Target, the bacterial Activator of Hsp90 ATPase 1 family protein: MNLDQFKPKTVYVTYIAATPEKVWHALTTGDVTKQFFFGRRVEIELQPGGTFRFWQPDGTLDVEGKVIVCDSPRKLAVTWRVMCHEEMRKLPECLVTYQIDDLGKVVRLTMTEAHQIELPEKMLEGGRRGWPVILNNLKTLLETGSPLPPFDFMSEAKPALDEMKEAARKLTSDV

Starting nanobody, numbered sequentially along the chain: QVQLQESGGGLVQAGGSLRLSCAASGNISSTDPMGWYRQAPGKEREFVAAIIAETFTLYADSVKGRFTISRDNAKNTVYLQMNSLKPEDTAVYYCASISNKYWGQGTQVTVSS

This is the structural model for those sequences.
Amino acid sequence: MNLDQFKPKTVYVTYIAATPEKVWHALTTGDVTKQFFFGRRVEIELQPGGTFRFWQPDGTLDVEGKVIVCDSPRKLAVTWRVMCHEEMRKLPECLVTYQIDDLGKVVRLTMTEAHQIELPEKMLEGGRRGWPVILNNLKTLLETGSPLPPFDFMSEAKPALDEMKEAARKLTSDV
Amino acid sequence: QVQLQESGGGLVQAGGSLRLSCAASGNISSTDPMGWYRQAPGKEREFVAAIIAETFTLYADSVKGRFTISRDNAKNTVYLQMNSLKPEDTAVYYCASISNKYWGQGTQVTVSS
């Protein structure tokens, strides 16, 4: 079997004027993630096999998974299952990887979202709209002390999110 | 109760190959992530490779292209094929059932220059 044929579906790269340790802390601390990750608080056991969860502001479960790689402050990889949508919950877990490369006064943060199955483009659109907001919020927070000013992301993104949910329903509705 | 037993370690010259095996006894789901980790003397245990599903694998950068993890669910066994070995790969290699936090006892791999 040629394992090089399996590759990530989506990659995001951002450069942040911060230390690797500050980027790691922001990604792994719920009081910080709530400031840049749409109000979600991470809860994570920082060891291989540890639990990984994101909680929505109303206290309901958004994401659940397991820690696969925990190489502080350079690399974090977790399995990732969206729990807040019935159709998304039925899908196989994906793998989210954060690679934190120290370039001196700048960090290159590479976030990769890899899926176990091929997904329709409409299903990928939600993440393509959401992840850049998250990563720019993180960058702005670490560089200025505050995330991006508030804007109505949900109104702007809702048509793509609705299409993503419908595509997930169709993908998970066969026998 | 799960027990993990590694085998296939040993002494090998740089550039050589070894294949590690991890036999599991007990009930492990075929979808449980399994992994290989290693620890050199005086260093912390580090990630080497994981298999999350039959074809969904992850590798440490230091071993990509040289190591291959695979899984035989019928034999309840995980393998690590190690090619183009370097002295820096010298370590005790541990198999892990990641979701259950079970670890094997480890197998020594020594790569001579």
């Amino acid at each position: 079997m040629n394992l090089d044929q399996f590759k990530p579906k989506t990659v995001y790269v951002t450069y942040i004027a911060a230390t690797p340790e500050k980027v790691w802390h922001a990604l792994t601390t719920g009081d910080v993630t709530k400031q840049f990750f749409f109000g979600r608080r991470v809860e994570i056991e920082l060891q291989p096999g540890g639990t990984f969860r994101f909680w929505q502001p109303d206290g309901t479960l958004d994401v659940e998974g397991k820690v696969i790689v925990c190489d502080s402050p350079r690399k974090l990889a977790v399995t990732w299952r969206v729990m807040c949508h019935e159709e998304m919950r039925k899908l196989p877990e994906c793998l989210v990887t954060y690679q934190i490369d120290d370039l001196g006064k700048v960090v290159r943060l590479t976030m990769t979202e890899a899926h176990q199955i091929e997904l329709p483009e409409k299903m990928l659109e939600g993440g393509r709209r959401g992840w850049p907001v998250i990563l720019n919020n993180l960058k702005t927070l670490l560089e200025t002390g505050s995330p991006l000013p508030p804007f109505d992301f949900m109104s702007e993104a809702k048509p793509a999110l609705d299409e993503m949910k419908e595509a997930a329903r169709k993908l998970t509705s066969d026998v | 109760q799960v027990q993990l037993q590694e085998s296939g370690g040993g002494l090998v010259q740089a550039g050589g190959s070894l294949r590690l095996s991890c036999a599991a006894s007990g009930n492990i789901s075929s979808t449980d992530p399994m992994g290989w980790y290693r620890q050199a003397p005086g260093k912390e245990r580090e990630f080497v490779a994981a298999i999350i599903a039959e074809t969904f694998t992850l590798y440490a950068d230091s071993v990509k292209g040289r190591f291959t993890i695979s899984r035989d669910n019928a034999k309840n066994t995980v393998y690590l094929q190690m090619n183009s070995l370097k002295p820096e790969d010298t370590a005790v290699y541990y198999c892990a059932s990641i979701s259950n936090k079970y670890w094997g006892q480890g197998t020594q791999v020594t790569v001579s220059s």

All structures and effects on binding described here were computed, and none has been checked by experiment.

## Design 1: position 33

The edit p.Pro33Phe, in the nanobody's CDR1, was predicted to weaken binding. Pro33 had only grazed the target's Ile68, and with phenylalanine the complex could not be modeled with confidence. A large, rigid ring may have needed more room than this site offered. The starting sequence remained the parent sequence.

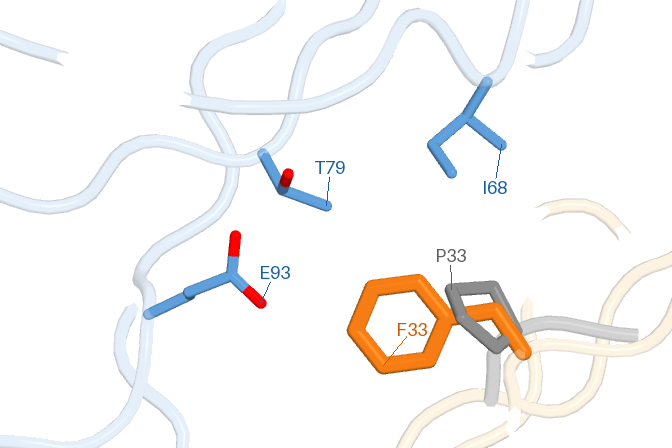
The p.Pro33Phe edit near Ile68, Thr79 and Glu93, with the old side chain in gray, the new one in orange and target residues in blue. Dashes in these pictures mark polar contacts in a single prediction; the text goes by what most predictions agree on, which may be fewer bonds.

## Design 2: position 33

With p.Pro33Ala, predicted binding was essentially unchanged. Alanine brushed the target's Ile68 just as proline had, while the nanobody's Lys101 gained packing against target Gly49. The proline ring therefore seemed dispensable, but a methyl group offered no advantage, and the edit was not kept.

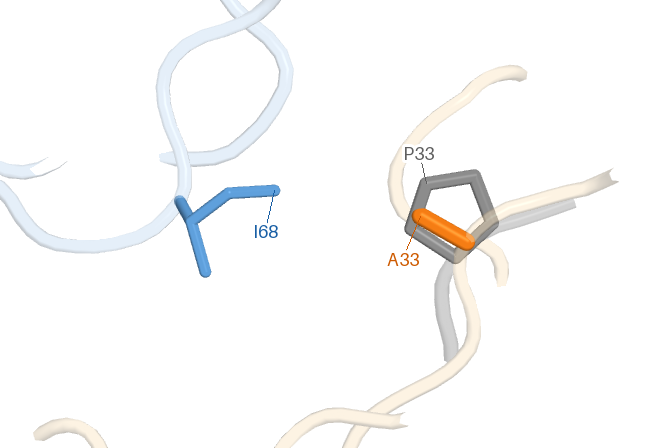
The p.Pro33Ala edit beside the target's Ile68.

## Design 3: position 101

In CDR3, p.Lys101Arg was computed to be favorable. Lysine had formed a salt bridge with Glu45, on a strand of the target. Arginine preserved that bridge, donated a hydrogen bond to the backbone of target Gly49 and packed against the same residue. Its broad guanidinium group can serve several partners at once, which plausibly explained the gain. This design became the parent sequence.

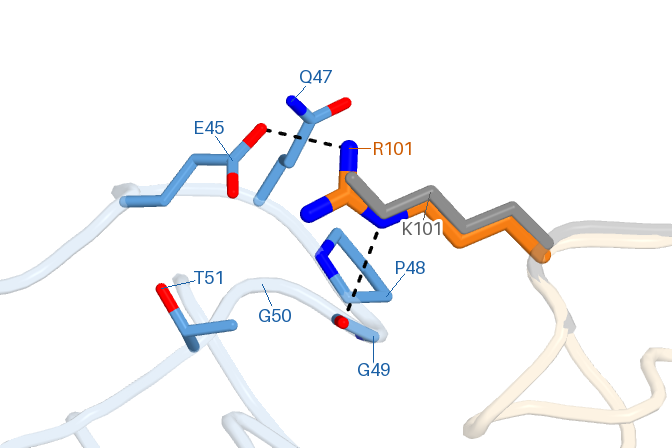
The p.Lys101Arg edit with target residues Glu45, Gln47, Pro48, Gly49, Gly50 and Thr51.

## Design 4: position 56

The CDR2 edit p.Phe56Tyr was predicted to weaken binding sharply. Phenylalanine had rested against the target's Leu95, Ala114, His115 and Gln116, where strands meet a loop, whereas tyrosine gave no reliable model of the complex. The added hydroxyl lengthens the side chain and is costly to bury without a partner, so crowding or polarity could have been responsible. Phe56 stayed in the parent sequence.

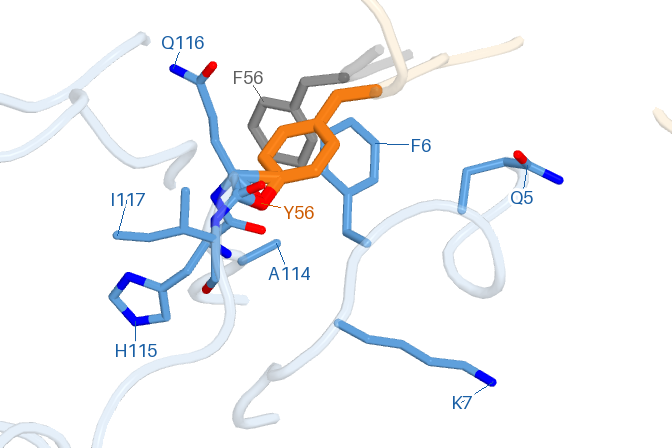
The p.Phe56Tyr edit among target residues Gln5 to Lys7 and Ala114 to Ile117.

## Design 5: positions 52 and 57

Together, the CDR2 edits p.Ile52Phe + p.Thr57Ala were computed to be strongly unfavorable. Ile52 had packed against the target's Leu95, while Thr57 had no consistent contact with the target. The new complex was too uncertain to interpret. The ring may have crowded the surface around Leu95, or losing threonine may have unsettled CDR2; the pair could not distinguish these possibilities. Both edits were dropped.

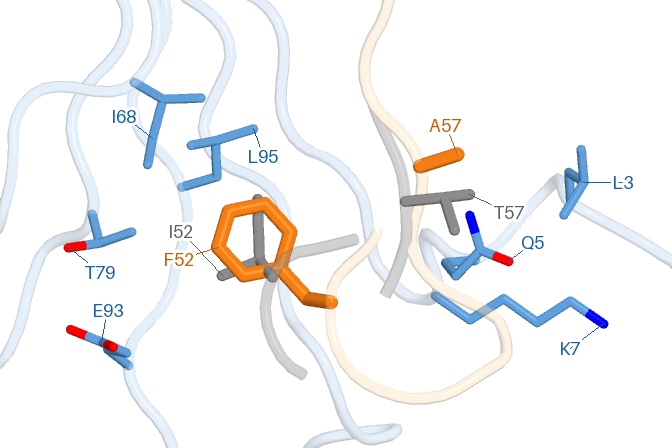
The p.Ile52Phe + p.Thr57Ala edits, with target residues including Lys7, Ile68, Thr79 and Leu95.

## Design 6: position 98

Shortening a CDR3 side chain with p.Ile98Val weakened predicted binding. Isoleucine had lain against the target's Ile68, and the valine design had no dependable binding pose. Valine is also hydrophobic and branched but is one carbon smaller, which suggested that the position needed enough reach to cover Ile68. The parent sequence kept Ile98.

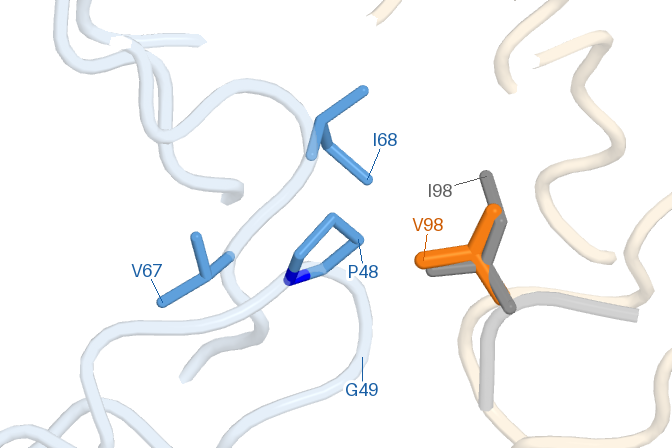
The p.Ile98Val edit near the target's Pro48, Gly49, Val67 and Ile68.

## Design 7: position 100

The edit p.Asn100Ser was predicted to strengthen binding. Neither asparagine nor serine at this CDR3 position touched the target consistently, so the contacts did not explain the result. An effect on the shape of the loop, between the nanobody's Ile98 and Arg101, was possible but not demonstrated. Ser100 joined Arg101 in the parent sequence.

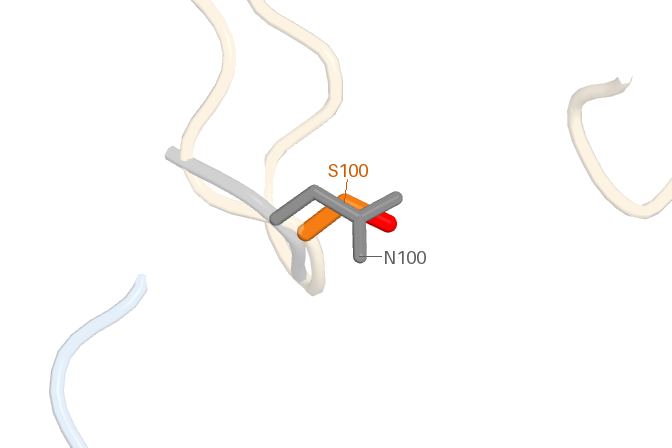
The p.Asn100Ser edit, with no target residue close enough to be drawn.

## Design 8: positions 33 and 53

The combination p.Pro33Ile + p.Ala53Gly, spanning CDR1 and CDR2, was computed to be favorable. In the parent sequence, Pro33 had packed on the target's Ile68; isoleucine made lighter contact spread over Ile68, Thr79 and Glu93. Position 53 only skimmed target Gln116, before and after. Elsewhere in the nanobody, Ile52 gained packing on Ile68, and Thr55 lost a hydrogen bond to target Lys7.

A medium-sized aliphatic side chain and a more flexible CDR2 may have let the loops settle better on the target's strands. Neither edit could be credited alone, and both were carried forward.

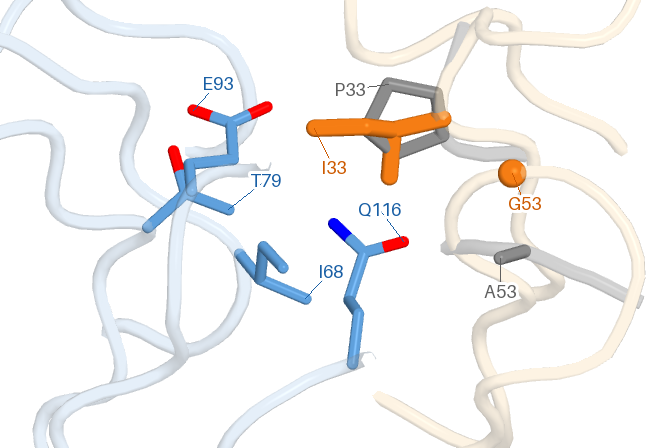
The p.Pro33Ile + p.Ala53Gly edits with the target's Ile68, Thr79, Glu93 and Gln116.

## Design 9: position 53

A large loss of binding was predicted for p.Gly53Gln. Glutamine, like glycine, made only marginal contact with the target's Gln116, so the contacts gave no account of the loss. The CDR2 loop may have needed a very small residue here, for space or for backbone freedom. Gly53 was retained.

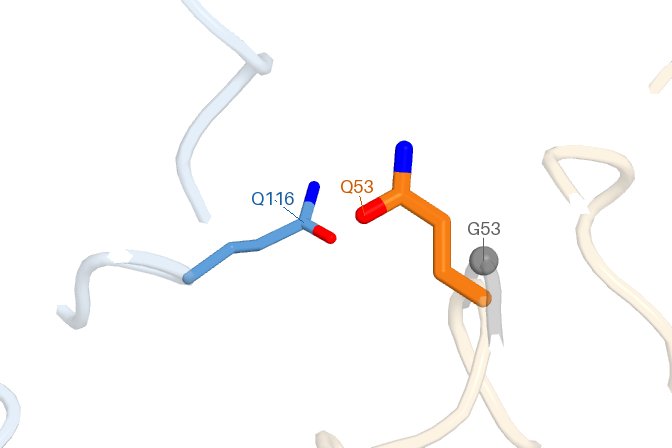
The p.Gly53Gln edit beside the target's Gln116.

## Design 10: positions 53 and 56

The paired edits p.Gly53Pro + p.Phe56Leu were computed to be unfavorable. Where glycine had just brushed the target's Gln116, the backbones of Pro53 and neighboring Glu54 now hydrogen-bonded to it. The nanobody's Ile33 and Ile52 also gained packing on target Lys66 and Thr79, respectively. However, Leu56 packed only on Gln116, without the contacts that phenylalanine had made with target Leu95 and Ala114.

The new hydrogen bonds apparently did not make up for that lost hydrophobic packing, though this design alone could not assign the loss to either edit. The parent sequence was unchanged.

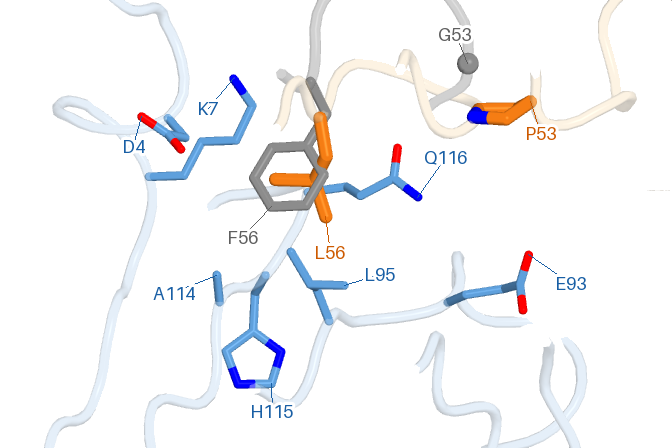
The p.Gly53Pro + p.Phe56Leu edits, with target residues including Leu95, Ala114, His115 and Gln116.

## Design 11: position 50

At the start of CDR2, p.Ala50Leu was predicted to weaken binding severely. Alanine had been in slight contact with the target's Ile68, and leucine left the placement of the nanobody uncertain. Because the nanobody's Phe47, Ile52 and Ile98 already packed around Ile68, there was probably little space for another bulky group. The edit was discarded.

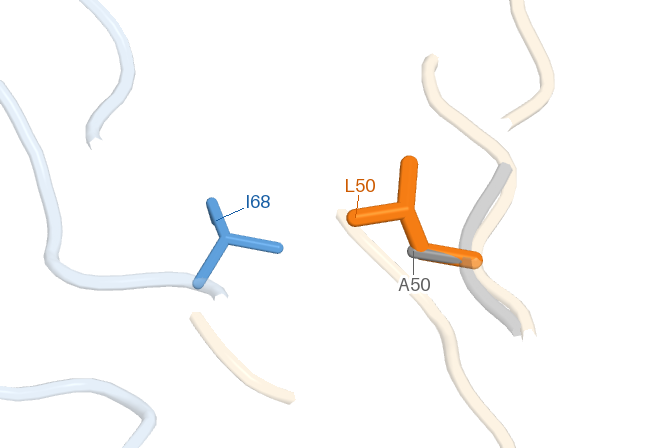
The p.Ala50Leu edit next to the target's Ile68.

## Design 12: position 56

On its own, p.Phe56Leu was predicted to strengthen binding. Leucine held phenylalanine's contacts with the target's Leu95, Ala114 and Gln116 and also packed on His115. The nanobody's Ile33 gained packing on target Lys66, and Ile52 on Thr79, although Asp32 came close to the similarly charged target Glu93.

A smaller, more adaptable hydrophobic side chain seemed to let both loops seat more closely. The comparison also pointed to Pro53 as the liability in design 10, perhaps because it stiffened CDR2 and drew Leu56 away from Leu95. Leu56 entered the parent sequence.

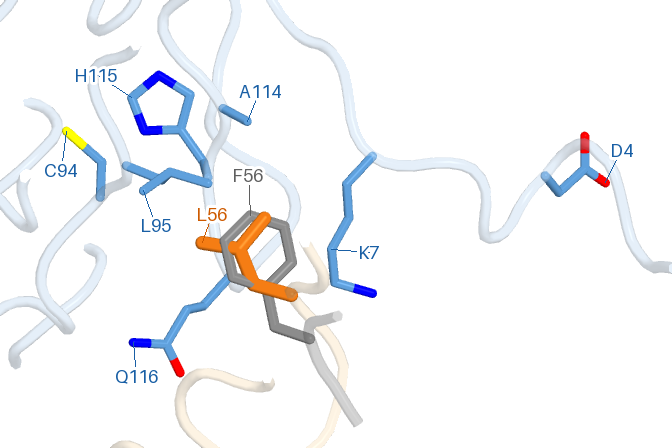
The p.Phe56Leu edit, with target residues including Cys94, Leu95, Ala114, His115 and Gln116.

## Design 13: position 98

The edit p.Ile98Leu was computed to be neutral. Leucine maintained the packing on the target's Ile68 and extended it to Pro48 and Gly49, yet the wider contact brought no predicted benefit. Taken with the valine result, this suggested that adequate hydrophobic reach mattered more than the position of the branch. Ile98 stayed.

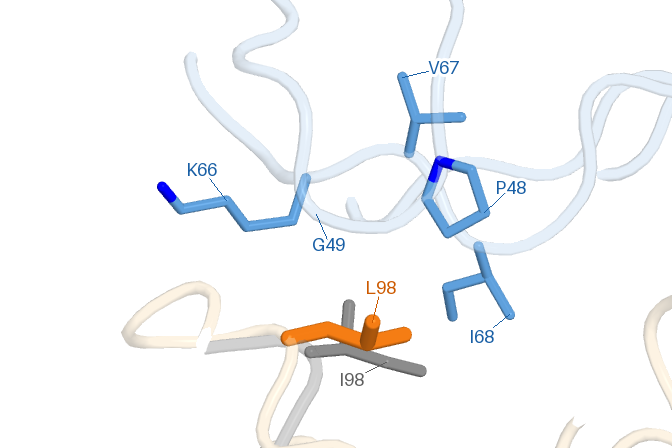
The p.Ile98Leu edit with the target's Pro48, Gly49, Lys66, Val67 and Ile68.

## Design 14: position 56

The calculation for p.Leu56Trp was strongly unfavorable. Tryptophan reached the target's Cys94 as well as leucine's partners Leu95, Ala114, His115 and Gln116. Meanwhile, the nanobody's Ile33 lost its packing on target Lys66 and Thr79, and Asp32 moved away from target Glu93.

The indole may have propped CDR1 off the surface, at a cost greater than any relief of charge repulsion. Tryptophan and tyrosine both faring poorly fitted a site with limited room. The parent sequence kept leucine.

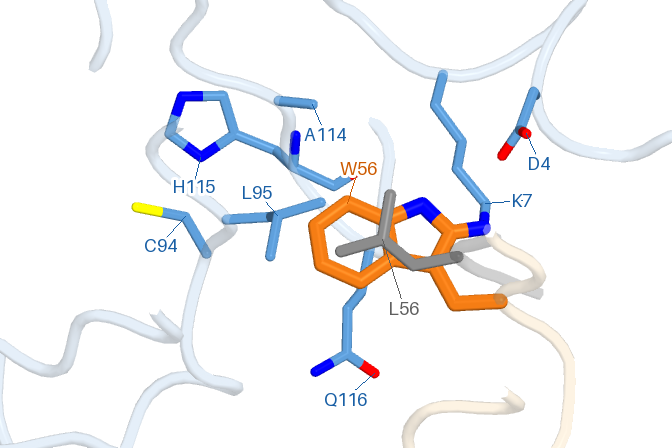
The p.Leu56Trp edit, with target residues including Cys94, Leu95, Ala114, His115 and Gln116.

## Design 15: position 99

Predicted binding stayed about level with p.Ser99Thr in CDR3. Both residues made only glancing contact with the target's Lys66. Two like-charge approaches disappeared, nanobody Asp32 to target Glu93 and nanobody Arg101 to target Lys66. Their removal brought no clear gain, suggesting that neither was a major burden, and the edit was not adopted.

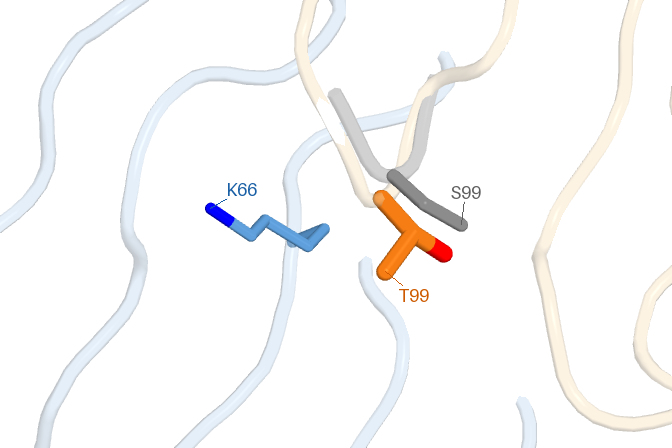
The p.Ser99Thr edit beside the target's Lys66.

## Design 16: positions 53 and 98

The edits p.Gly53Asp + p.Ile98Pro were predicted to weaken binding greatly. The modeled nanobody adopted a different pose: position 53 left the target's Gln116 to hydrogen-bond with His25, and position 98 left Ile68 to pack on Ser146. These contacts were better read as loss of the original arrangement than as useful new sites. Either a charged side chain in CDR2 or a short, rigid residue in CDR3 could have caused it, and neither was kept.

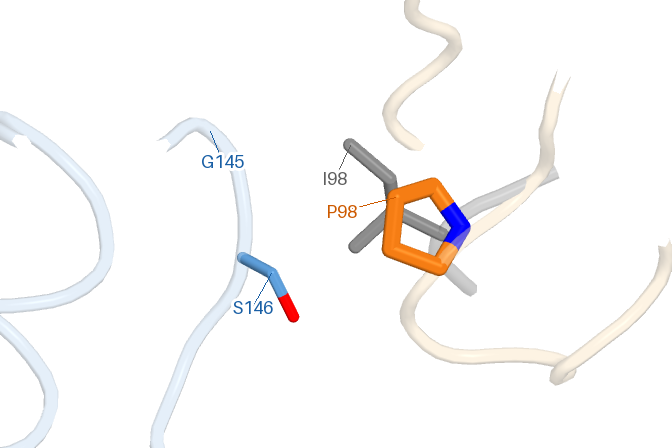
The p.Ile98Pro edit near the target's Gly145 and Ser146, with the old binder laid onto the new pose.

## Design 17: position 55

No appreciable change in binding was predicted for p.Thr55Lys in CDR2. Threonine had hydrogen-bonded to the backbone of the target's Gln116, whereas lysine merely brushed that residue. The bond thus appeared to contribute little, as often happens where water can take over a polar contact. Thr55 remained in the parent sequence.

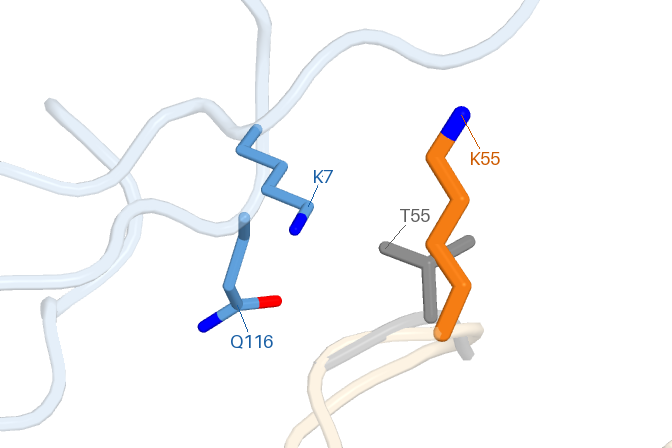
The p.Thr55Lys edit near the target's Lys7 and Gln116.

## Design 18: positions 58 and 101

The pair p.Leu58Tyr + p.Arg101Thr was computed to be neither favorable nor unfavorable. In CDR2, tyrosine extended leucine's packing on target Leu95 to Ala77 and Thr97. Thr101 kept the hydrogen bond and packing with target Gly49, but lost both the salt bridge to Glu45 and the like-charge approach to Lys66.

Elsewhere, the nanobody's Asp61 gained a salt bridge to target Lys75, the backbone of Ser99 hydrogen-bonded to Lys66, and Ile33 lost its packing on Ile68. Gains and losses may have canceled, but the separate effects were unresolved. Neither edit was carried forward.

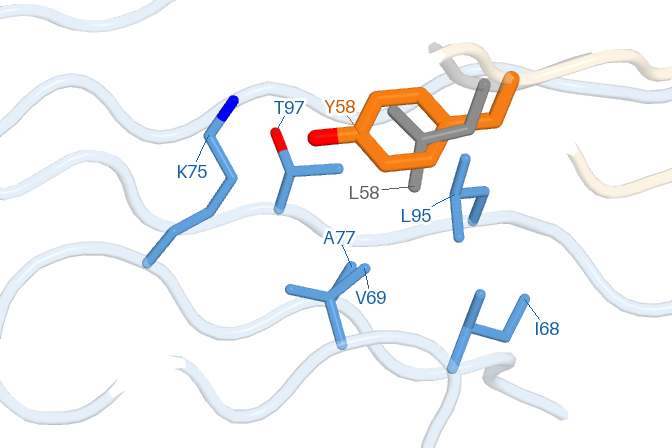
The p.Leu58Tyr edit with the target's Ile68, Val69, Lys75, Ala77, Leu95 and Thr97.

## The resulting nanobody

Design 12 was the best overall, carrying p.Pro33Ile + p.Ala53Gly + p.Phe56Leu + p.Asn100Ser + p.Lys101Arg. It was predicted to bind far more strongly than the starting nanobody, and its interface was modeled with confidence.

Final sequence: QVQLQESGGGLVQAGGSLRLSCAASGNISSTDIMGWYRQAPGKEREFVAAIIGETLTLYADSVKGRFTISRDNAKNTVYLQMNSLKPEDTAVYYCASISSRYWGQGTQVTVSS

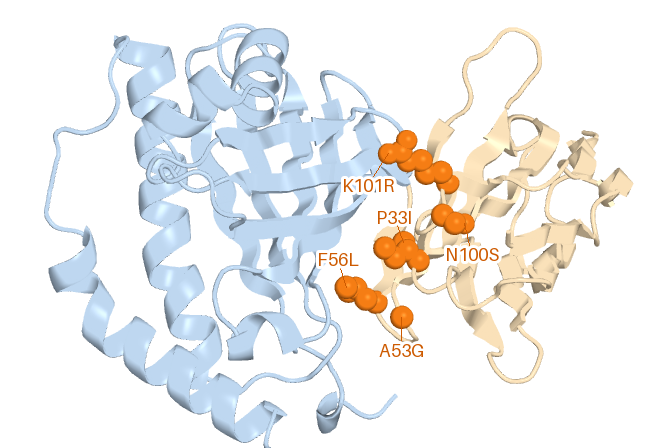
The final complex, with the target in pale blue, the nanobody in pale orange and side chains that differ from the start as orange spheres.

## What the predictions favored

The predictions favored close hydrophobic packing around two target strand residues, Ile68 and Leu95. The nanobody's Ile33, Phe47, Ile52 and Ile98 covered Ile68, while Ile52, Leu56 and Leu58 covered Leu95. Leucine was the best residue tried at position 56, and position 98 accepted isoleucine or leucine. The unedited framework also took part: Tyr37 and Trp103 packed on target Pro48, and Tyr37 hydrogen-bonded to the Ile68 backbone.

Among the nanobody's polar positions, arginine was preferred to lysine at 101, where it engaged both Glu45 and Gly49 of the target, although threonine was tolerated alongside Tyr58. Serine was favored at 100 for reasons the contacts did not reveal, and positions 55 and 99 tolerated the edits tried.

The predictions argued for keeping nanobody positions 50 and 53 small, with alanine and glycine, and for avoiding phenylalanine at 33, tyrosine or tryptophan at 56, and valine at 98. Phenylalanine at 52 and proline at 98 were suspect, but had appeared only in pairs. Extra contacts alone did not ensure stronger predicted binding; the favored side chains fitted their sites while preserving the packing around them.